# Side-chain chemistry at a minibinder interface with photoactive yellow protein

A surface that mixes exposed nonpolar groups with charged side chains and open loop backbone poses a difficult chemical problem: a binder must cover the nonpolar parts while compensating any polar group it deprives of water. The site examined here, on photoactive yellow protein from Pseudomonadota, was such a surface.

The target sequence was: MTSSPAITFDMPGLARAVEGLSPAEVDTLPFGAIRLDADDRVVLYSAAEARLSGYGARPALGRAFFTEMAPCMDNPAFRGRIARASAAGRFDLEFGWIGDFSDRSRELQVRVLPATGGGCWIFIRRD

The starting minibinder, a helical chain of 73 residues, was: GREELYRAFVAAMREVFEAHGSGDLFRQFSERELRFIFRQFEPVDGGDPELMPEDVEEFVASFVARAELIANQ

Here is the predicted structure of the unmutated complex.
Amino acid sequence: MTSSPAITFDMPGLARAVEGLSPAEVDTLPFGAIRLDADDRVVLYSAAEARLSGYGARPALGRAFFTEMAPCMDNPAFRGRIARASAAGRFDLEFGWIGDFSDRSRELQVRVLPATGGGCWIFIRRD
Amino acid sequence: GREELYRAFVAAMREVFEAHGSGDLFRQFSERELRFIFRQFEPVDGGDPELMPEDVEEFVASFVARAELIANQ
Repeated sequence: MTSSPAITFDMPGLARAVEGLSPAEVDTLPFGAIRLDADDRVVLYSAAEARLSGYGARPALGRAFFTEMAPCMDNPAFRGRIARASAAGRFDLEFGWIGDFSDRSRELQVRVLPATGGGCWIFIRRD
Repeated sequence: GREELYRAFVAAMREVFEAHGSGDLFRQFSERELRFIFRQFEPVDGGDPELMPEDVEEFVASFVARAELIANQ
């Protein structure tokens, strides 16, 4: 069994730990996982996130995340916060957010970490 | 004080949603959710929110854009 080892939303080194998982293992995480490249295009969009966000089975890979999938986050308080932190170098952002009306739980806990080789990880825990 | 800023924020959100023709979306926010959103504009140091009219408009526009995306699918 290749279940996710004790990977938790709050753990140190969360992004590195998740990068060690296969895509199937990432889909077993109990929180949402999104990987974006340096142009904010989706490299990974976990099954948990698709279900919980209300995005469902629609294609995700290669899409411009903020404009094509999550325009409710395309503003200075979310997208801009990530851009500013990225420009400042290493970061580990943790903040609350309000999801759109399609989201299963609209009060979100968000964690954003740099991805190896560029881009970022966005992790979303609901409840 | 802070309560007056919050009420001004809520009034501004309502006006921007209405200007977008999305007053029904605004009415779906609970008081708890509106206070949660208001806190997104608070300075890191915990002072009073620094609200600019364009920040409210950009926030509202982002929700309206999402609703339009859903409606066109």

All structures and changes in binding came from computational assessment of predicted interfaces, and none was measured. Each design was made from, and compared with, the best sequence so far, called the baseline. Substitutions always refer to the binder, and target residues are identified as such.

## 1. P43E

Binder P43, in helix 3, had no consistent contact with the target. Its replacement by glutamate was predicted to destabilize the complex, and the starting sequence remained the baseline. The variant could not be placed reliably on the target, so no particular contact explained the loss.

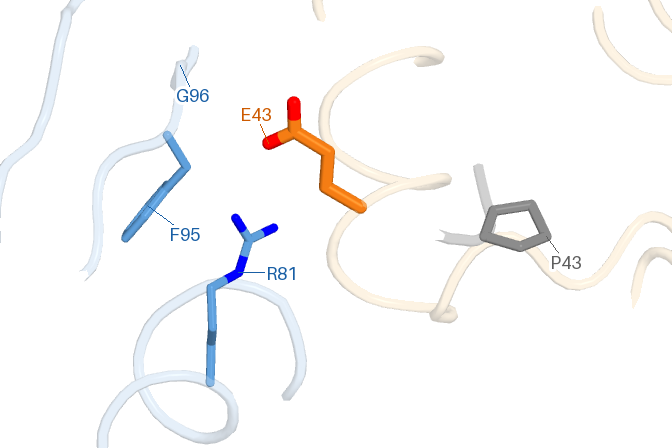
P43E laid onto the earlier pose, with the old side chain gray, the new one orange, and target R81, F95 and G96 blue. Each close-up shows one of several predicted models, with close polar atoms joined by dashes; a bond that most other predictions lack is treated as absent in the text.

## 2. R66H+Q73S

Binder R66, in helix 4, lay against target P71 and C72, hydrogen-bonded to the backbone of target M69 and paired with target D100, but sat near the like charge of target R58. The binder's terminal Q73 touched and hydrogen-bonded to that same arginine. Scoring R66H+Q73S suggested better binding in the model, and both substitutions were carried forward.

H66 nestled against target A70, P71, C72 and D100, hydrogen-bonding to D100 and the C72 backbone, while S73 only grazed target R58. Relief of charge repulsion may have helped, although neither substitution could be credited alone.

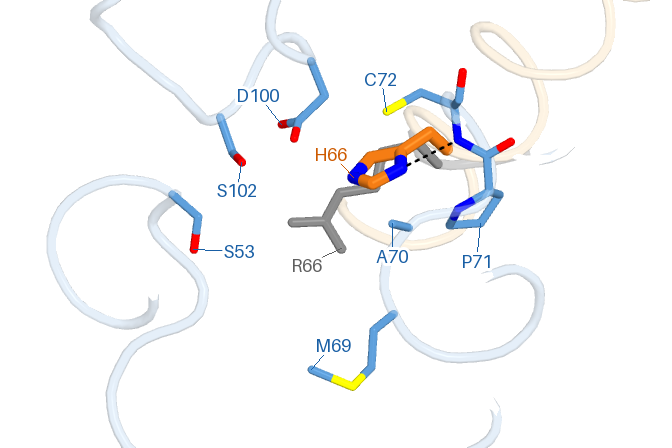
R66H among target M69, A70, P71, C72 and D100.

## 3. H66F

Phenylalanine replaced the new histidine, which hydrogen-bonded to target C72 and D100. The predicted interaction suffered, and H66 stayed. No dependable binding geometry emerged. Since phenylalanine offers a ring without hydrogen-bonding atoms, this position probably needed polarity as well as packing.

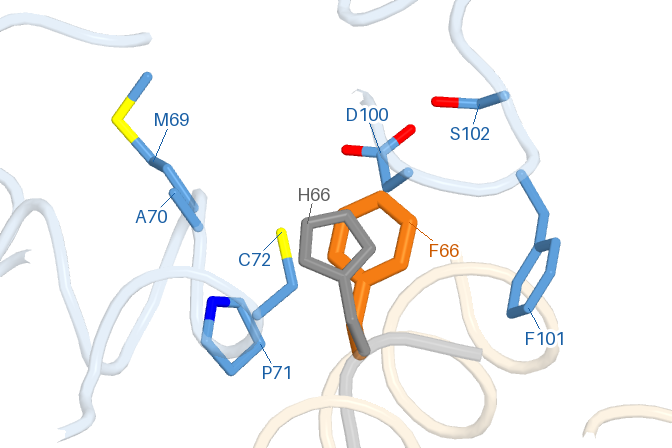
H66F beside target A70, P71, C72, D100 and F101.

## 4. I37V

Binder I37, in helix 3, rested on target I98 and was shortened to valine. The variant's affinity was estimated to be close to that of the baseline, which was retained. Valine still reached target I98, suggesting that the extra carbon of isoleucine contributed little.

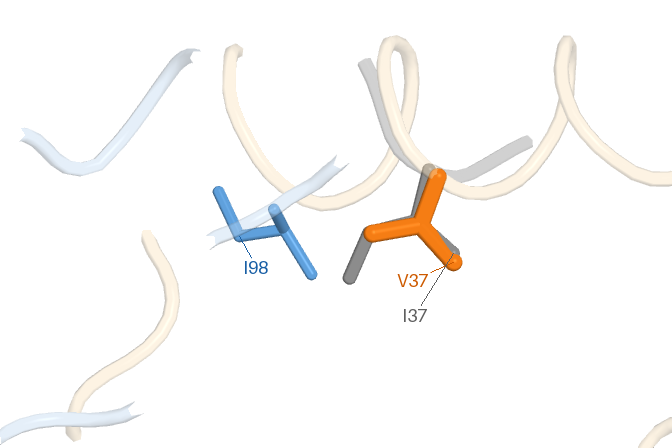
I37V next to target I98.

## 5. F63Q

Binder F63, in helix 4, lay against target C72 and F101. With glutamine there, the modelled association seemed to improve, and F63Q entered the baseline. Q63 kept the contact with target C72 and added a hydrogen bond to its backbone. Satisfying that polar group apparently outweighed the lost aromatic contact with target F101.

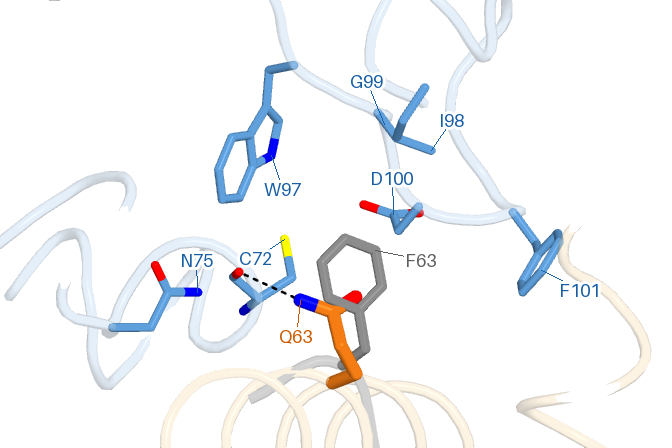
F63Q with target C72, N75, W97, I98 and F101.

## 6. I70L

Binder I70, in helix 4, only brushed target D100 and S102. Exchanging it for its isomer leucine left the predicted stability of the complex essentially unchanged, and I70 was kept. Leucine settled against target S102, but a hydrocarbon meeting a small polar residue presumably offered little gain.

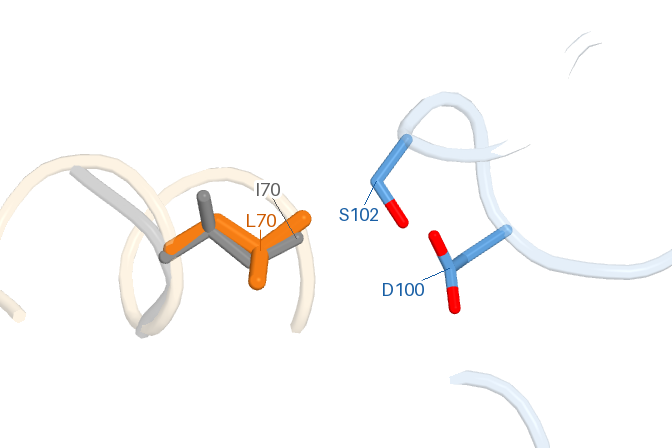
I70L near target D100 and S102.

## 7. L69Y

Tyrosine replaced binder L69, which covered target M69 and P71 from helix 4. The computation suggested much poorer binding, so leucine remained. Y69 lost that nonpolar patch and made only glancing contact with target R58. The longer, rigid ring probably could not fit where the branched leucine had.

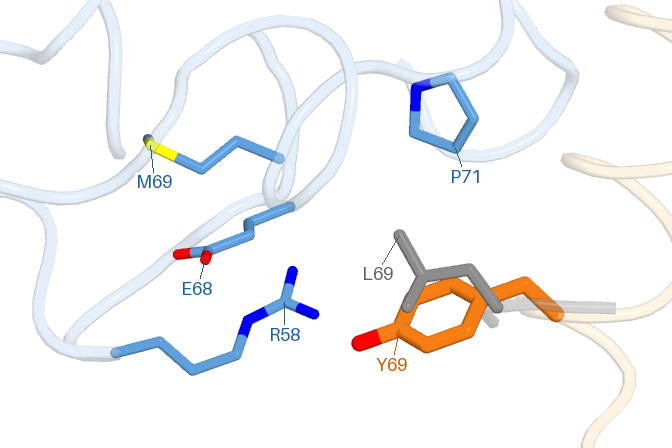
L69Y with target R58, E68, M69 and P71.

## 8. E58Y

Binder E58, in helix 4, leaned on target P76 and was changed to tyrosine. The computed interaction weakened, and the substitution was dropped. Y58 still touched target P76, while binder Q63 lost its packing against target C72. The ring may have shifted the helix without finding a new partner.

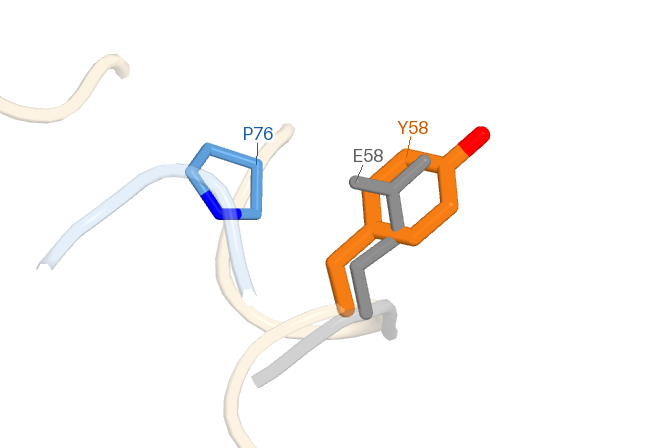
E58Y against target P76.

## 9. R32A+E33M

In helix 3, binder R32 formed a salt bridge with target E107, while binder E33 paired with target R106 and touched target I98. With alanine and methionine in their respective places, affinity was estimated to be far below that of the baseline, which stood. The variant had no trustworthy placement. Loss of complementary charges was a likely cause, although the share of each substitution was unresolved.

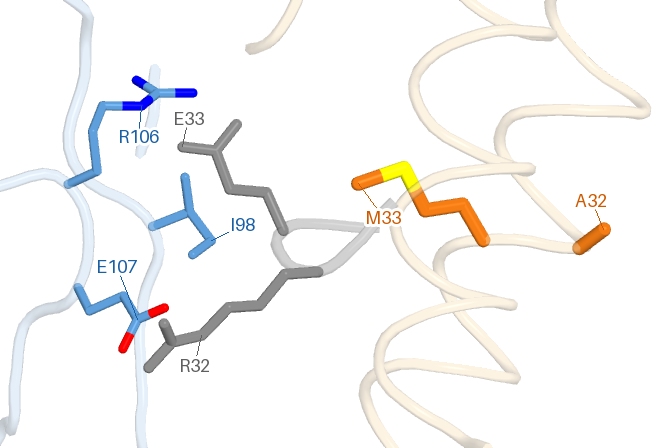
R32A+E33M laid onto the earlier pose, with target I98, R106 and E107.

## 10. Q40S

Binder Q40, in helix 3, hydrogen-bonded to target R81 and to the backbone of target G96. With serine there, the predicted association seemed to hold, and the baseline kept Q40. S40 bonded to target R81 through the main chain and no longer reached target G96, so the latter bond appeared dispensable.

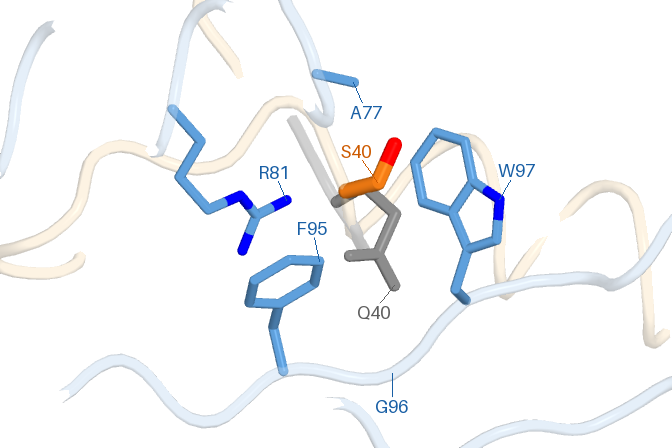
Q40S near target A77, R81, G96 and W97.

## 11. G1S

Serine replaced the binder's first residue, a glycine with no persistent target contact. The computed stability of the complex stayed about the same, and the change was not adopted. Serine likewise found no partner, as suited a position outside the interface.

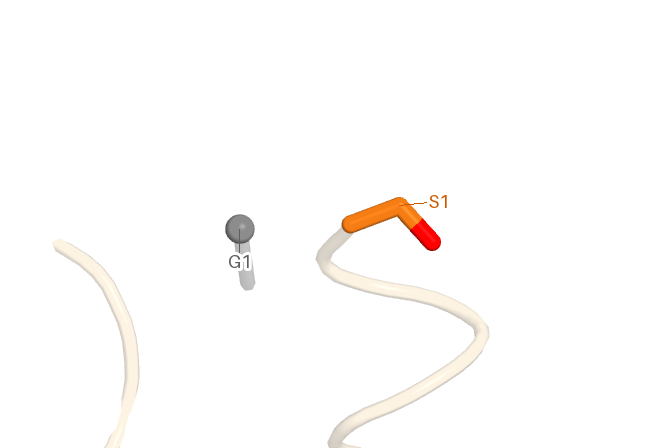
G1S, with no target residue close enough to be drawn.

## 12. P43E

Binder P43, still without a steady partner, was again changed to glutamate, now in a baseline carrying R66H+Q73S+F63Q. Scoring predicted better binding, and the substitution was carried forward.

E43 formed a salt bridge with target R81. Binder V44 and D55 gained contacts with target A77 and P76, respectively, while some packing on target N75, W97 and R106 was lost. The charge pair plausibly supplied the benefit. Given the opposite result in design 1, it may have depended on the intervening substitutions to seat the binder suitably.

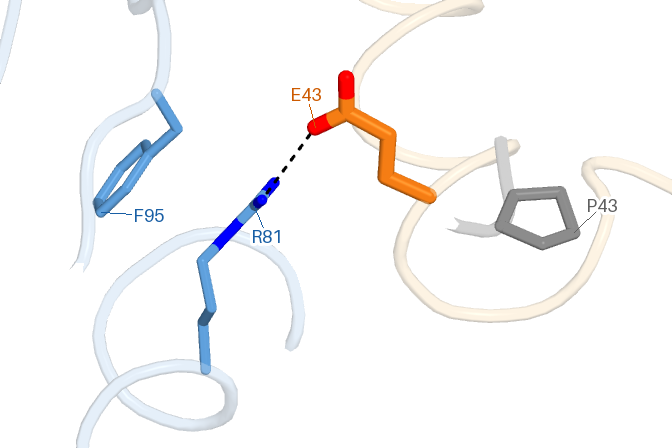
P43E beside target R81 and F95.

## 13. Q28A+I70K

Alanine replaced binder Q28, which touched target F101 from helix 2, and lysine replaced binder I70, which skimmed target D100 and S102. The modelled interaction suffered severely, and neither change was kept.

A28 had no lasting contact. K70 formed a salt bridge with target D100 and a hydrogen bond with target S102, but binder H66 lost its bond to that aspartate. Either the truncation or competition for target D100 could have been responsible.

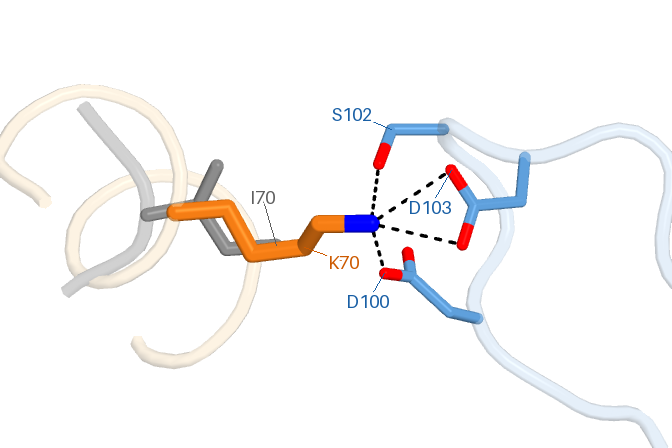
I70K with target D100, S102 and D103.

## 14. D55L+S62F

In helix 4, binder D55 touched target P76, and binder S62 hydrogen-bonded to target N75 and the backbone of target C72. After their conversion to leucine and phenylalanine, respectively, estimated affinity fell far below that of the baseline, and the pair was discarded. No reliable pose was obtained. A bulky ring in place of a closely fitted serine was a plausible cause, but this design did not isolate it.

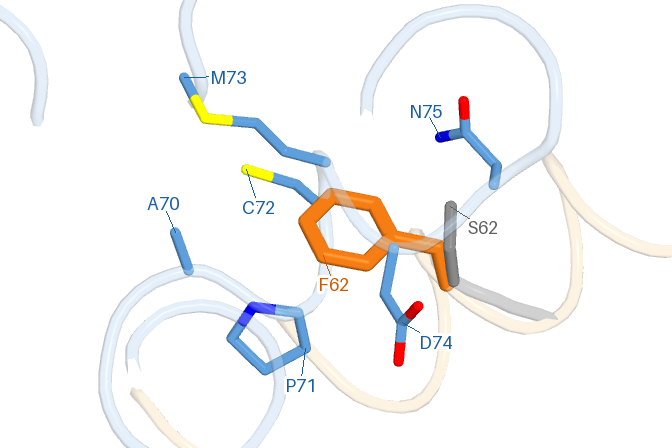
S62F laid onto the earlier pose, with target P71, C72, D74 and N75.

## 15. F36V+L69H

Binder F36, in helix 3, lay across the target strand at G96, W97 and I98, while binder L69 covered target M69 and P71. With F36V+L69H, the predicted association deteriorated sharply, and the baseline stood. The model could not position the variant with confidence. Shrinking one hydrophobic side chain and making the other polar may have loosened both patches, though their effects were not separated.

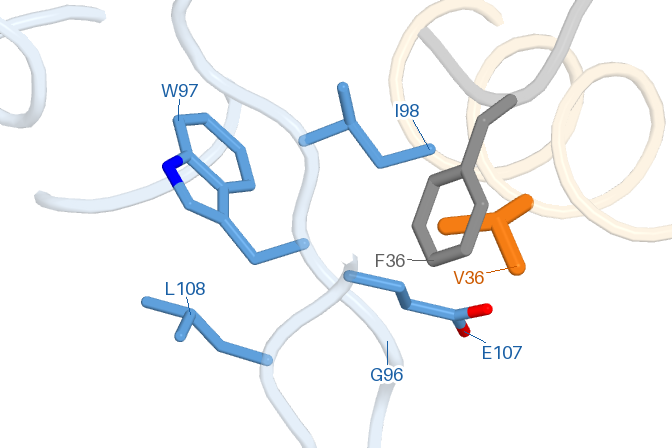
F36V over target G96, W97 and I98.

## 16. D55F

Binder D55, resting on target P76, was changed to phenylalanine. This was predicted to stabilize the complex greatly, and the design became the baseline.

F55 covered both P76 and A77 of the target. Binder Q40, F59 and S62 gained packing on target A77, N75 and D74, respectively, although other contacts lapsed, including the bond from S62 to the target C72 backbone. A nonpolar ring probably suited the proline and alanine better than a carboxylate, which is costly to remove from water.

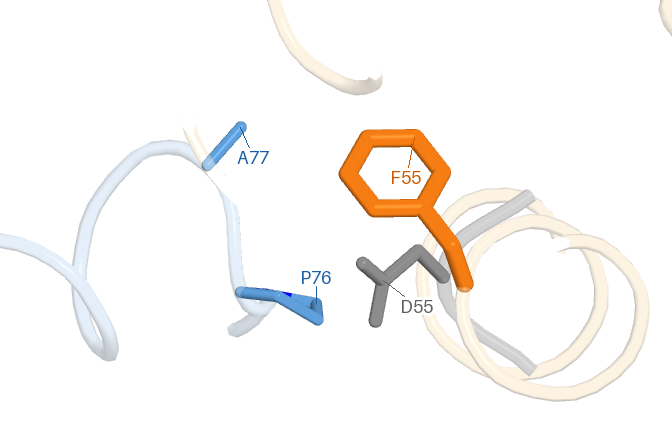
D55F against target P76 and A77.

## 17. Q28W+E58I

Tryptophan replaced binder Q28, now making a backbone hydrogen bond with target R104, and isoleucine replaced binder E58, which touched target P76. Scoring pointed to poorer predicted binding, and both were rejected.

W28 met target F101 and gave up the hydrogen bond, while I58 touched target N75 and P76. Binder S62 lost contact with target D74. The added hydrophobic packing apparently did not offset what was lost, but the contacts singled out neither substitution.

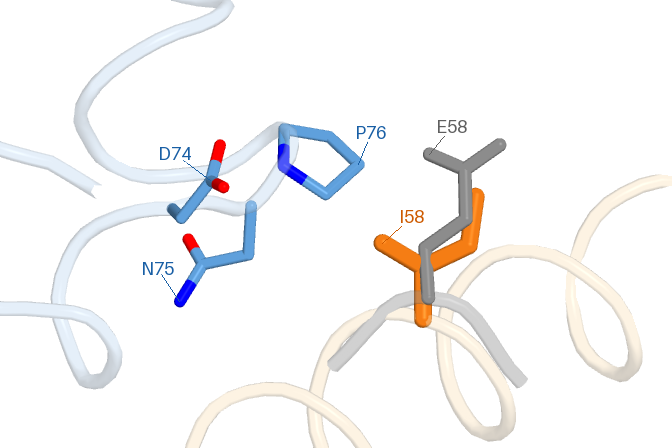
E58I near target D74, N75 and P76.

## 18. F55R

Arginine replaced binder F55, which spanned target P76 and A77. The computed interaction suffered heavily, and phenylalanine was retained. R55 reached only target P76, and binder Q40 lost its contacts with target A77 and R81. Together with the aspartate result, this suggested that the patch preferred a nonpolar ring to either charge.

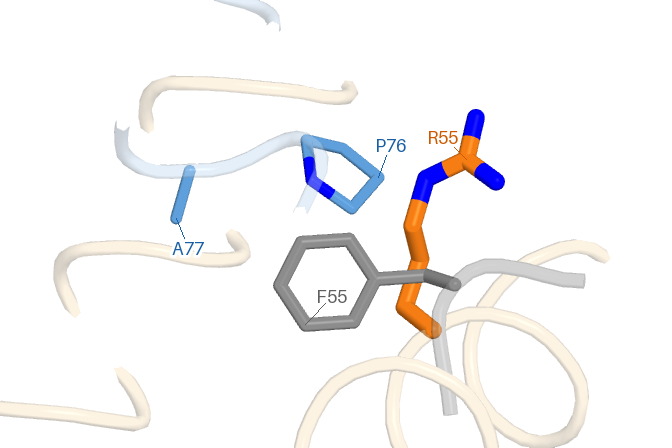
F55R beside target P76 and A77.

## 19. F29K

Binder F29, in a loop, lay against target R104 and was changed to lysine. Affinity was estimated to be near that of the baseline, which was kept. K29 had no regular partner, and binder Q63 lost its packing on target C72. The contacts did not explain why these losses were tolerated.

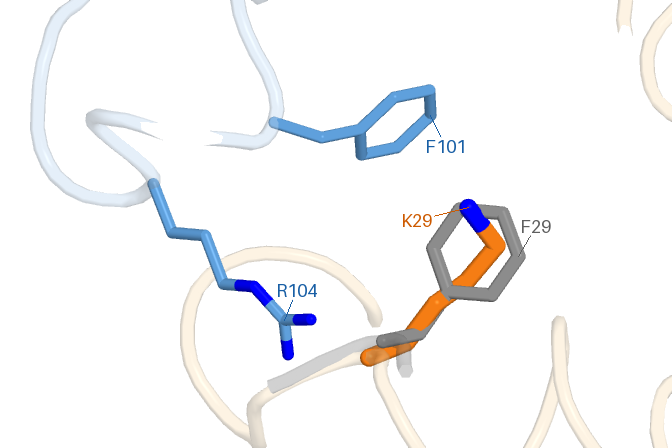
F29K with target F101 and R104.

## The best design and the preferences of the site

Design 16, carrying P43E+D55F+F63Q+R66H+Q73S, was the best overall. It was predicted to bind far better than the start, with a confidently modelled interface.

Its sequence was: GREELYRAFVAAMREVFEAHGSGDLFRQFSERELRFIFRQFEEVDGGDPELMPEFVEEFVASQVAHAELIANS

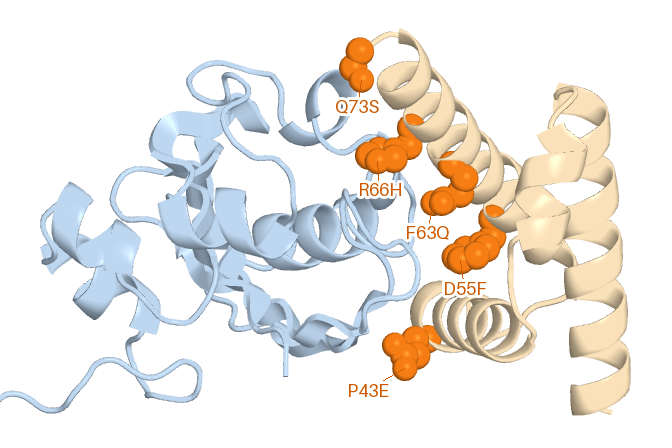
The final complex, with the target pale blue, the binder pale orange, and side chains that differ from the start as orange spheres.

The predictions favored an interface carried by binder helices 3 and 4. Helix 4 did best with a polar center between nonpolar flanks: an aromatic ring at position 55 over target P76 and A77, leucine at 69 over target M69 and P71, and hydrogen-bonding glutamine and histidine at 63 and 66 facing the target C72 backbone. On helix 3, glutamate at 43 complemented target R81, but was favored only in the later background. Paired substitutions gave less direct support for a small polar residue at 62, an aromatic residue at 36, and a positive and a negative charge at 32 and 33, which finally faced target E107 and R104.

Binder positions 1, 29, 37, 40 and 70 tolerated the single substitutions tried. The predictions disfavored charge at 55, phenylalanine at 63 or 66, and tyrosine at 58 or 69. Overall, they favored well-fitted hydrophobic side chains over the target's nonpolar patches, with polar partners for the backbone and charges beside them.